# Tuning a Minibinder for a DUF4325 Domain Protein

The target is a DUF4325 domain-containing protein from Pseudomonadota.

Target sequence: MVVKVMDHVRTASSYEDGDVIFRLILPPVMEGQRVEVDFTGITSVPSAFVNAAFVRLLEQVSLERAREVLTFVQSTRQINELIRSRFEFVEQEKKRLAGV

Starting binder sequence: MSRFRSREEYEEMTVEELIEEIEEVKEKLKRVRSPELKLYAFEEAVEILEQAIKKLGGKNEELIDKYVVFRANPDEANPEEKTEEILRLLREAQ

Modelled complex:
């Protein structure tokens, strides 16, 4: 499945924009289907967008499953680093709380 | 005022008592009107959830997963719904 972000939102600049993408990708991600998110035309995104679109998936699927099925393409360095940073935050917090 | 409890006070509470604290946040959410005040109230529920996770020994993976996403997402759009979800999960964990 391919989701071109600009086919669904104008700017990818808000939590609400991220929520649109989240609702599109959640079902196939939960089913273990590969999802390609295409950032063509988007230079940068705020953390609110990444949190709403991708971090919220981790309420429903493991980080390992999300990494297996999600691919981000045509994404700038800023977008890639932000997504990585948000998933690393999740991973670190899970480790901090596990087995306390 | 929910801001007066110390971490040590939460550490002495049972999970049932922590659930009662989150029930109070749920009631506060019904009274507040602004999105900002709702987010502050929800942050209280998330702090209490962390204490409940620790009280349960860090063994409930579903609770941890929910908590971490709530911590990662400070602009939660549905604080009332998420507070109800926290309560459901904690009641199921008892």
């Amino acid at each position: 499945m391919v989701v071109k972000v600009m086919d669904h939102v104008r700017t990818a600049s808000s939590y609400e924009d991220g929520d649109v993408i989240f609702r599109l990708i959640l079902p196939p991600v939960m089913e273990g289907q590969r999802v390609e998110v295409d950032f063509t035309g988007i230079t940068s995104v705020p953390s609110a967008f990444v949190n709403a679109a991708f971090v919220r998936l981790l309420e429903q699927v493991s980080l390992e499953r999300a990494r297996e099925v999600l691919t981000f393409v045509q994404s700038t360095r800023q977008i890639n680093e932000l997504i990585r940073s948000r998933f690393e935050f999740v991973e670190q917090e899970k480790k901090r709380l596990a087995g306390v | 005022m929910s801001r007066f409890r110390s971490r040590e006070e939460y550490e002495e509470m049972t999970v049932e008592e922590l659930i009662e604290e989150i029930e109070e946040v749920k009631e506060k959410l019904k009274r507040v009107r602004s999105p900002e005040l709702k987010l502050y109230a929800f942050e209280e529920a998330v702090e209490i959830l962390e204490q409940a996770i620790k009280k349960l020994g860090g063994k409930n993976e579903e609770l941890i997963d929910k908590y971490v996403v709530f911590r990662a997402n400070p602009d939660e759009a549905n604080p009332e719904e998420k507070t109800e979800e926290i309560l459901r999960l904690l009641r199921e964990a008892q």

All structures here are models, and every effect on binding is an estimate computed from them that no experiment has yet tested.

## Helix 4 and the loop that follows it

Entry type: variant. Change: N78S. Predicted verdict: neutral for binding. Binder residue N78 sits in the loop after helix 4 and has no lasting contact with the target. S78 has none either. Exchanging one small polar side chain for another away from the interface probably gives the target little to notice. The starting design remains the template.

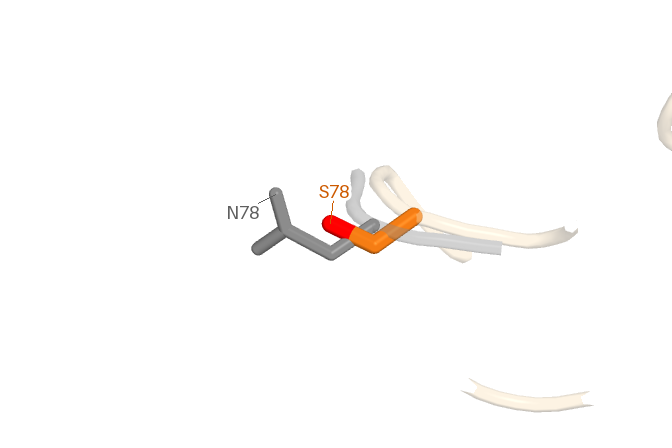
Close-up of N78S, old side chain in gray and new one in orange; no target residue (blue in these views) is close enough to be drawn. These views use one predicted model apiece and draw its polar contacts as dashes; the text follows the consensus of the predictions, so the two can differ.

In the V68Y/A72V/D75Y candidate, the predicted interaction with the target is greatly weakened. In the template, V68 on helix 4 packs against target residues V90, E93 and K94. A72, near the end of the same helix, hydrogen-bonds through its backbone to the target's N51 and R86 and rests on F89. D75, in the loop, only grazes Y15 and A48. With the mutations in place, the model no longer gives a trustworthy placement, so there are no new contacts to read. All three side chains grow, and crowding is a plausible reason, but the candidate cannot say which one matters. The template stays.

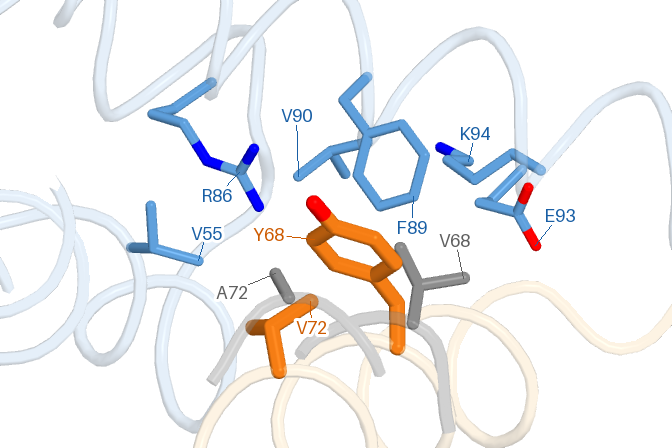
Close-up of V68Y and A72V, with target residues V55, R86, F89, V90, E93 and K94.

If I had to sum up the predicted effect of K54A/F70Y/A77E in a word, it'd be worse. K54, on helix 3 of the binder, packs against the target's L97 and V100 but holds its positive charge close to R96. A54 removes that charge and loses the packing too. Y70 grazes the target's E59 just as F70 did. E77 still packs against Y15, as A77 does, but now brings a negative charge near the target's E16. Lost packing and the new like-charge pair may both contribute; the mutations were not separated. The template is unchanged.

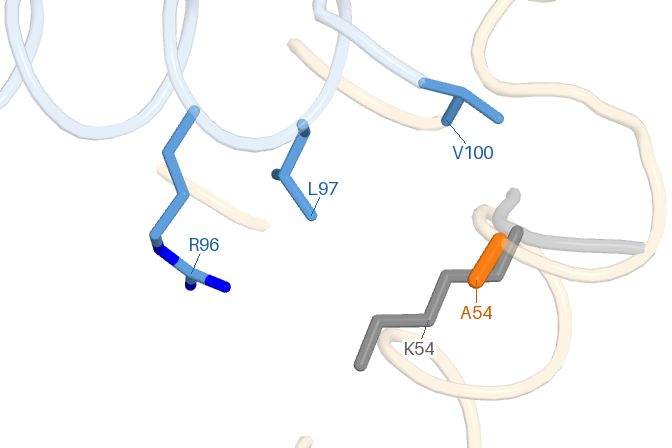
Close-up of K54A, with target residues R96, L97 and V100.

Here's what A72N is predicted to do to this binder: it lowers affinity. This time the mutation stands alone. N72 keeps the backbone hydrogen bond to the target's N51, still packs against F89, adds V55, and hydrogen-bonds to R86. Yet the neighborhood shifts: binder residue V68 loses K94, N73 loses its hydrogen bond to Y15, and R7 comes close to R96, positive against positive. The larger, polar side chain probably disturbs a spot that suits alanine, despite its own new contact. The template holds.

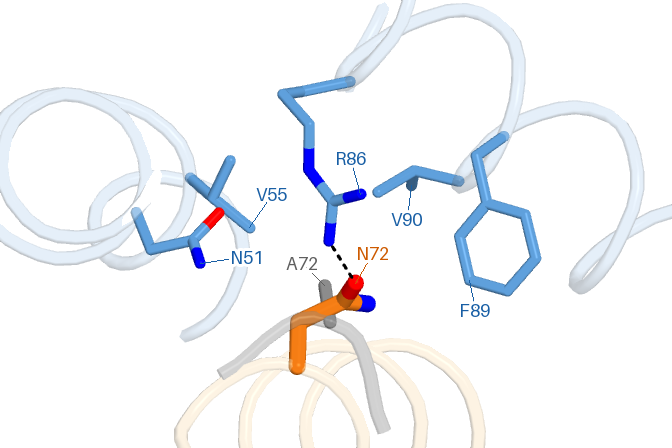
Close-up of A72N, with target residues N51, V55, R86, F89 and V90.

## Helix 3 and the target's C-terminal end

Entry type: variant. Change: K54I/E61V/D75E. Predicted verdict: stabilizing for binding, by a clear margin. I54 keeps the packing against the target's L97 and V100 that K54 had, without holding a positive charge near R96. E61, on helix 4, has no lasting target contact before or after becoming valine, and E75 grazes Y15 and A48 much as D75 did. Losing the like-charge pair while keeping the greasy contact is the likeliest source of the gain, though no candidate isolates it. All three mutations are carried forward in the new template.

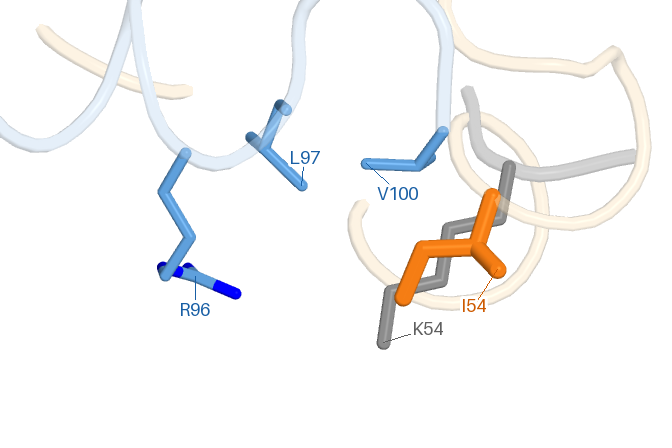
Close-up of K54I, with target residues R96, L97 and V100.

In the E50G/I64V/D65N candidate, the predicted interaction with the target is severely weakened. E50, on helix 3, forms a salt bridge with the target's R96; G50 merely brushes L97. V64 keeps I64's packing against K94 and L97. D65 gives up its salt bridge with K94, and N65 instead hydrogen-bonds to the backbone of L58. Binder residue Y67 gains contact with E93, including a hydrogen bond, and N73 gains packing against Y15. Against that, I54 loses V100, and the backbone hydrogen bonds from G57 to V100 and from G58 to G99 disappear. Glycine has no side chain to pair with R96, which may be part of the damage, but the three mutations came together. The template stays.

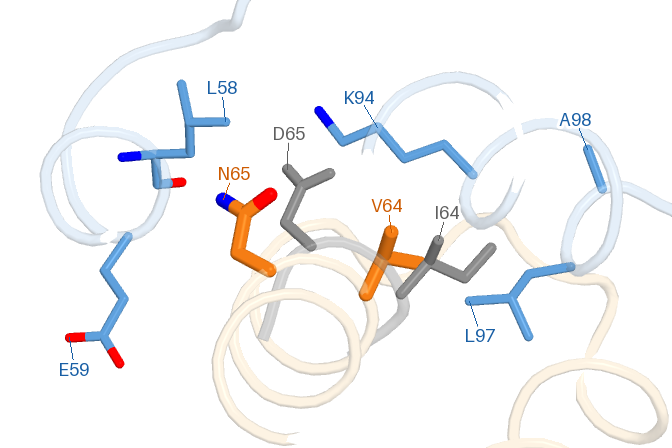
Close-up of I64V and D65N, with target residues L58, E59, K94, L97 and A98.

If I had to sum up the predicted effect of G57L/D65W/V69R in a word, it'd be worse, and by a wide margin. In the template, G57 joins the target's V100 through a backbone hydrogen bond, D65 pairs with K94, and V69 packs against L58 and E59. The modeled complex loses any dependable arrangement once these change. Every replacement is bulkier than the residue it displaces, so crowding is a reasonable guess, with no way to assign it to one position. The template is kept.

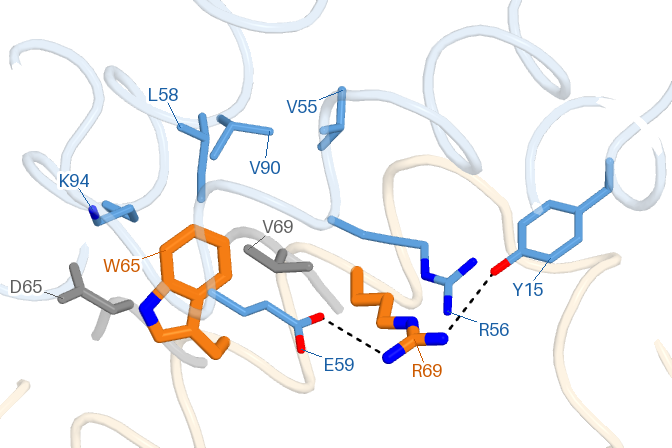
Close-up of V69R and D65W, with target residues Y15, V55, R56, L58, E59, V90 and K94.

Here's what I54Q/I64V/R71A is predicted to do to this binder: it lowers affinity drastically. I54 packs against the target's L97 and V100, I64 against K94 and L97, and R71, on helix 4, against F89. No reliable pose emerges for the candidate. Glutamine puts a polar group where isoleucine meets L97 and V100, a plausible cost, but the shortened side chains at 64 and 71 may share the blame. The template does not move.

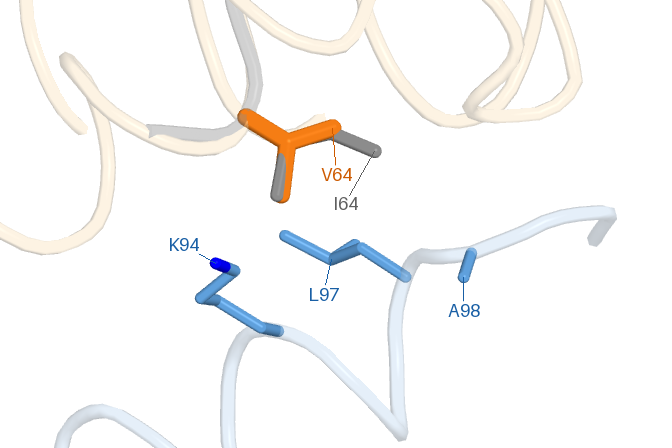
Close-up of I64V, with the variant laid onto the earlier design's pose and target residues K94, L97 and A98 drawn.

## Position 68 and the turn before helix 4

Entry type: variant. Change: V68L. Predicted verdict: strongly destabilizing for binding. V68 packs against the target's V90, E93 and K94. Leucine is just as greasy and only slightly larger, yet the model cannot settle the complex in a credible position. Since polarity hardly changes, the extra size is the likely problem. The template remains.

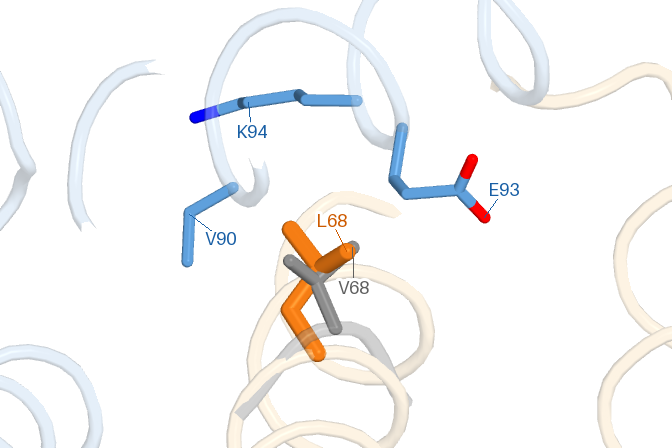
Close-up of V68L, with target residues V90, E93 and K94.

In the G58F candidate, the predicted interaction with the target is badly weakened. G58 lies in the loop between helices 3 and 4, where its backbone hydrogen-bonds to the backbone of the target's G99. With phenylalanine there, the predicted complex has no convincing geometry. A large aromatic side chain probably does not fit where glycine had none. The template is retained.

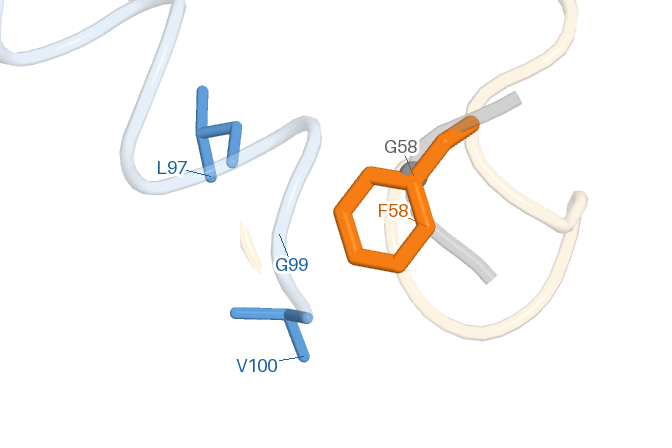
Close-up of G58F, with target residues L97, G99 and V100.

If I had to sum up the predicted effect of V68A in a word, it'd be better, and plainly so. A68 still packs against the target's V90 and K94, giving up only E93. Around it, binder residue D65 gains packing against K94, V69 reaches V55, and N73 packs against Y15. The smaller side chain may let its neighbors settle closer to the target. V68A joins the template.

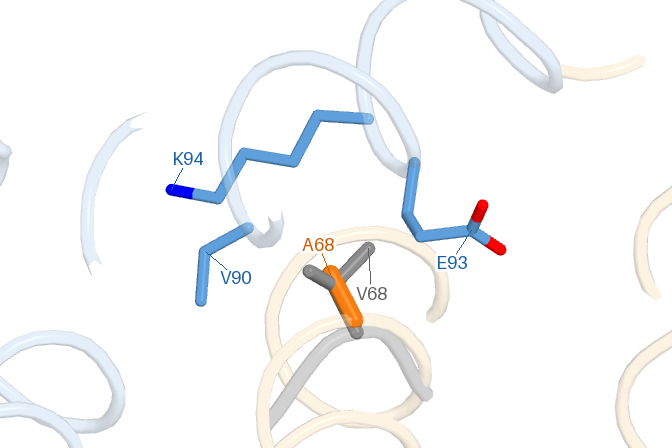
Close-up of V68A, with target residues V90, E93 and K94.

## The edges of helix 4 and its loop

Here's what Y67K/N73D/E75K is predicted to do to this binder: it lowers affinity sharply. Y67, on helix 4, hydrogen-bonds to the target's R96 and packs against L97. In the loop, N73 hydrogen-bonds to Y15 and packs against it, and E75 packs there too. The candidate's pose is too uncertain to show what replaces these contacts. K67 would set a positive charge near R96, a plausible source of repulsion, but the other two mutations are not excluded. The template stands.

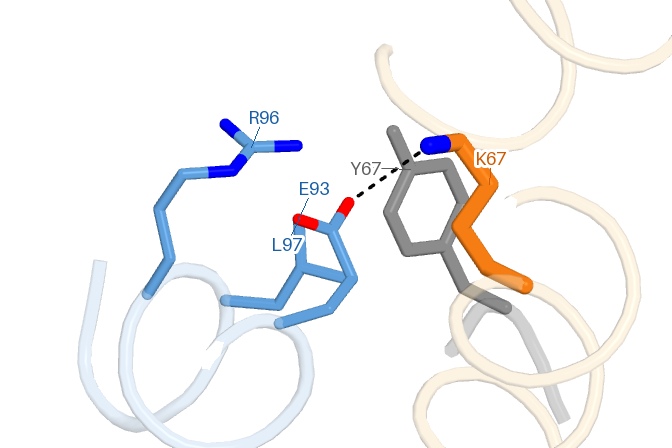
Close-up of Y67K, with target residues E93, R96 and L97.

Entry type: variant. Change: V69L/A72G/E75T. Predicted verdict: strongly destabilizing for binding. L69 keeps L58 and E59 on the target but loses V55. G72 keeps its backbone hydrogen bond to R86 but loses the one to N51 and the packing against F89. T75 only skims Y15, and N73 no longer packs there; A68 gains E93. Removing alanine's small side chain likely costs the contact with F89, though the share of each mutation is unknown. The template is unaltered.

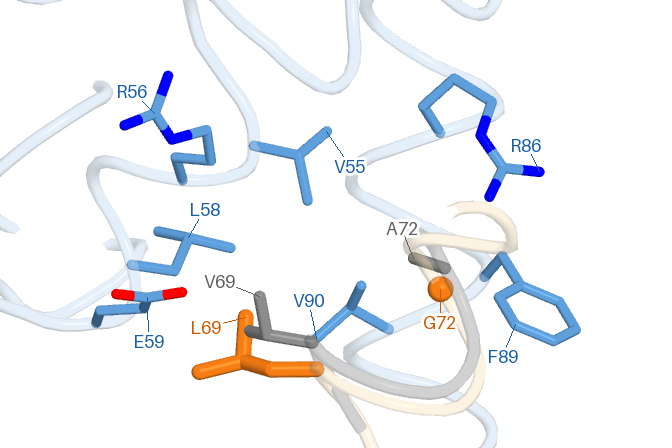
Close-up of V69L and A72G, with target residues V55, R56, L58, E59, R86, F89 and V90.

In the E50I/I64M/E75G candidate, the predicted interaction with the target is profoundly weakened. E50 forms its salt bridge with the target's R96, I64 packs against K94 and L97, and E75 packs against Y15. The replacements leave the complex without a pose worth interpreting. Isoleucine cannot pair with R96's charge, which may matter here, but again three mutations act at once. The template stays.

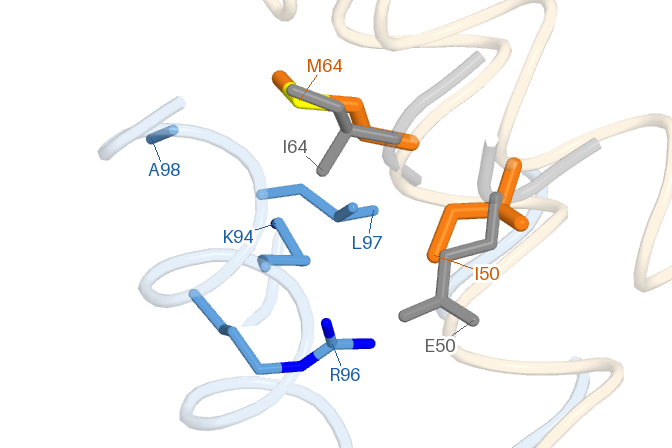
Close-up of I64M and E50I, with target residues K94, R96, L97 and A98.

If I had to sum up the predicted effect of N73L in a word, it'd be neutral. N73 gives up its hydrogen bond to the target's Y15 and its packing there, while L73 packs against N51, V55 and R56. Elsewhere V69 loses V55, A72 loses its backbone hydrogen bond to N51, and E75 loses Y15. The new greasy contacts may roughly repay the polar ones. The template does not change.

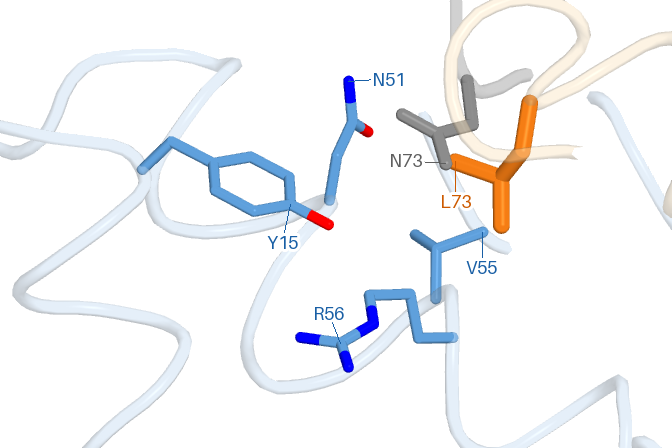
Close-up of N73L, with target residues Y15, N51, V55 and R56.

## The charged face of helix 4

Here's what D65A/R71K is predicted to do to this binder: it clearly raises affinity. D65 packs against the target's K94 and forms a salt bridge with it; A65 only glances off L58, E59 and K94. R71 packs against F89 and pairs with E93, but sits close to R96, another positive charge. K71 keeps F89 alone. Nearby, V69 trades V55 for R56, N73 trades its packing against Y15 for N51, and A68 loses K94. Relief of the R71–R96 repulsion may help, but with two salt bridges gone the contacts do not fully explain the gain. Both mutations enter the template.

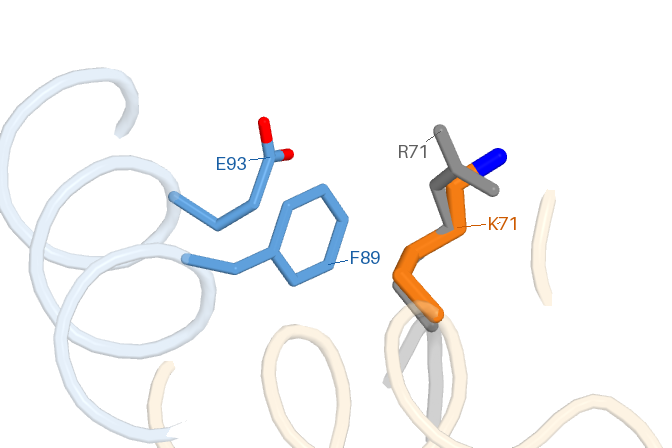
Close-up of R71K, with target residues F89 and E93.

Entry type: variant. Change: G58F/K66R. Predicted verdict: severely destabilizing for binding. G58 still offers its backbone hydrogen bond to the target's G99, and K66, on helix 4, packs against E59 and forms a salt bridge with it. The candidate has no dependable pose. Arginine preserves the positive charge, whereas G58F was just as damaging alone in an earlier template, so bulk at 58 is the likelier culprit. The template is kept.

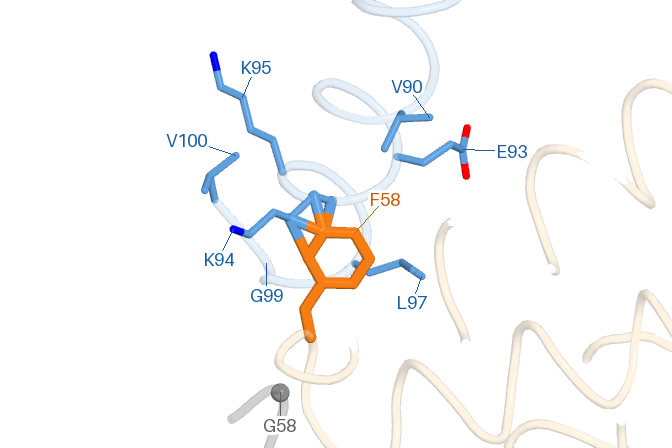
Close-up of G58F, with target residues V90, E93, K94, K95, L97, G99 and V100.

In the I53M/K66Y candidate, the predicted interaction with the target is heavily weakened. I53, on helix 3, packs against the target's L97, and K66 pairs with E59. The model offers no firm placement afterward. Tyrosine lacks the positive charge that answers E59, a possible reason, though I53M cannot be ruled out. The template holds.

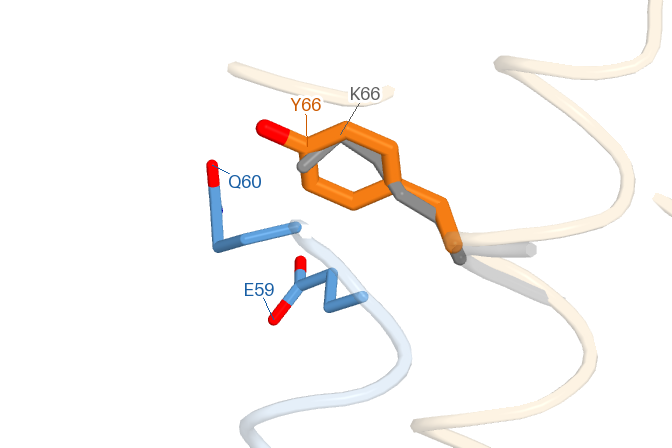
Close-up of K66Y, with the variant laid onto the earlier design's pose and target residues E59 and Q60 drawn.

If I had to sum up the predicted effect of A68E in a word, it'd be worse, by a large margin. A68 packs against the target's V90. Glutamate brings both length and negative charge to that greasy contact, and the predicted pose falls apart. Either property could be responsible. The template is not replaced.

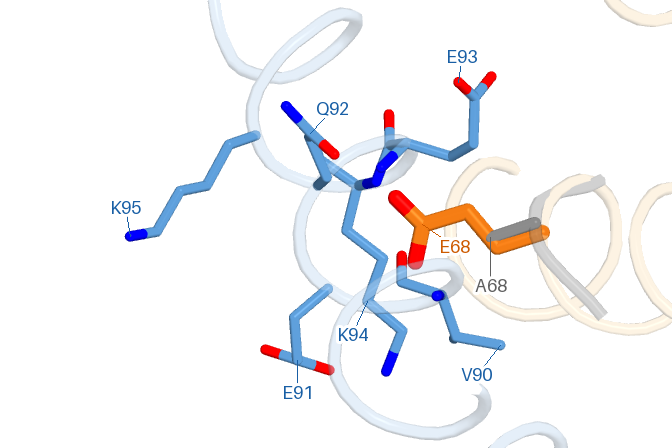
Close-up of A68E, with the variant laid onto the earlier design's pose and target residues V90, E91, Q92, E93, K94 and K95 drawn.

The best design overall is therefore the template that gained D65A/R71K. It carries K54I, E61V, D65A, V68A, R71K and D75E, and is predicted to bind far better than the starting design.

Final binder sequence: MSRFRSREEYEEMTVEELIEEIEEVKEKLKRVRSPELKLYAFEEAVEILEQAIIKLGGKNVELIAKYAVFKANPEEANPEEKTEEILRLLREAQ

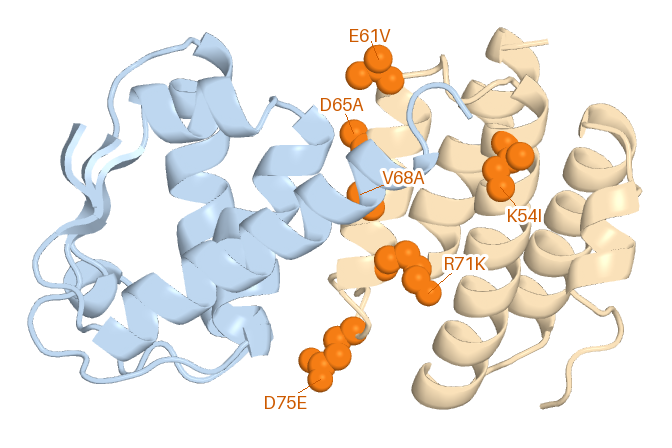
The whole final complex, with the target in pale blue, the binder in pale orange, and side chains that differ from the start as orange spheres.

## What this target wants from a binder

The predictions favor a greasy patch on helix 3 against the target's C-terminal end: I53 on L97, and I54 on L97 and V100. At 54, isoleucine looks better than lysine, alanine or glutamine, though each was tried alongside other mutations. E50 is worth keeping as a negative partner for R96, since both candidates that lost it fared far worse, again in company. Glycine at 58 has firmer support: phenylalanine failed there alone.

On helix 4, small size matters most. Position 68 favors alanine over valine, with leucine and glutamate each far worse on their own. Alanine also suits 72, beside F89: asparagine alone is worse, and the candidates with valine or glycine there also lose. The predictions favor retaining K66 opposite E59 and Y67 beside R96 and L97, though neither was tested alone. Position 73 is more forgiving, accepting asparagine or leucine about equally.

Charge needs judgment rather than accumulation. It is sensible to avoid new positive charge near R96 or negative charge near E16, but the D65A/R71K result warns that giving up salt bridges can accompany a predicted gain.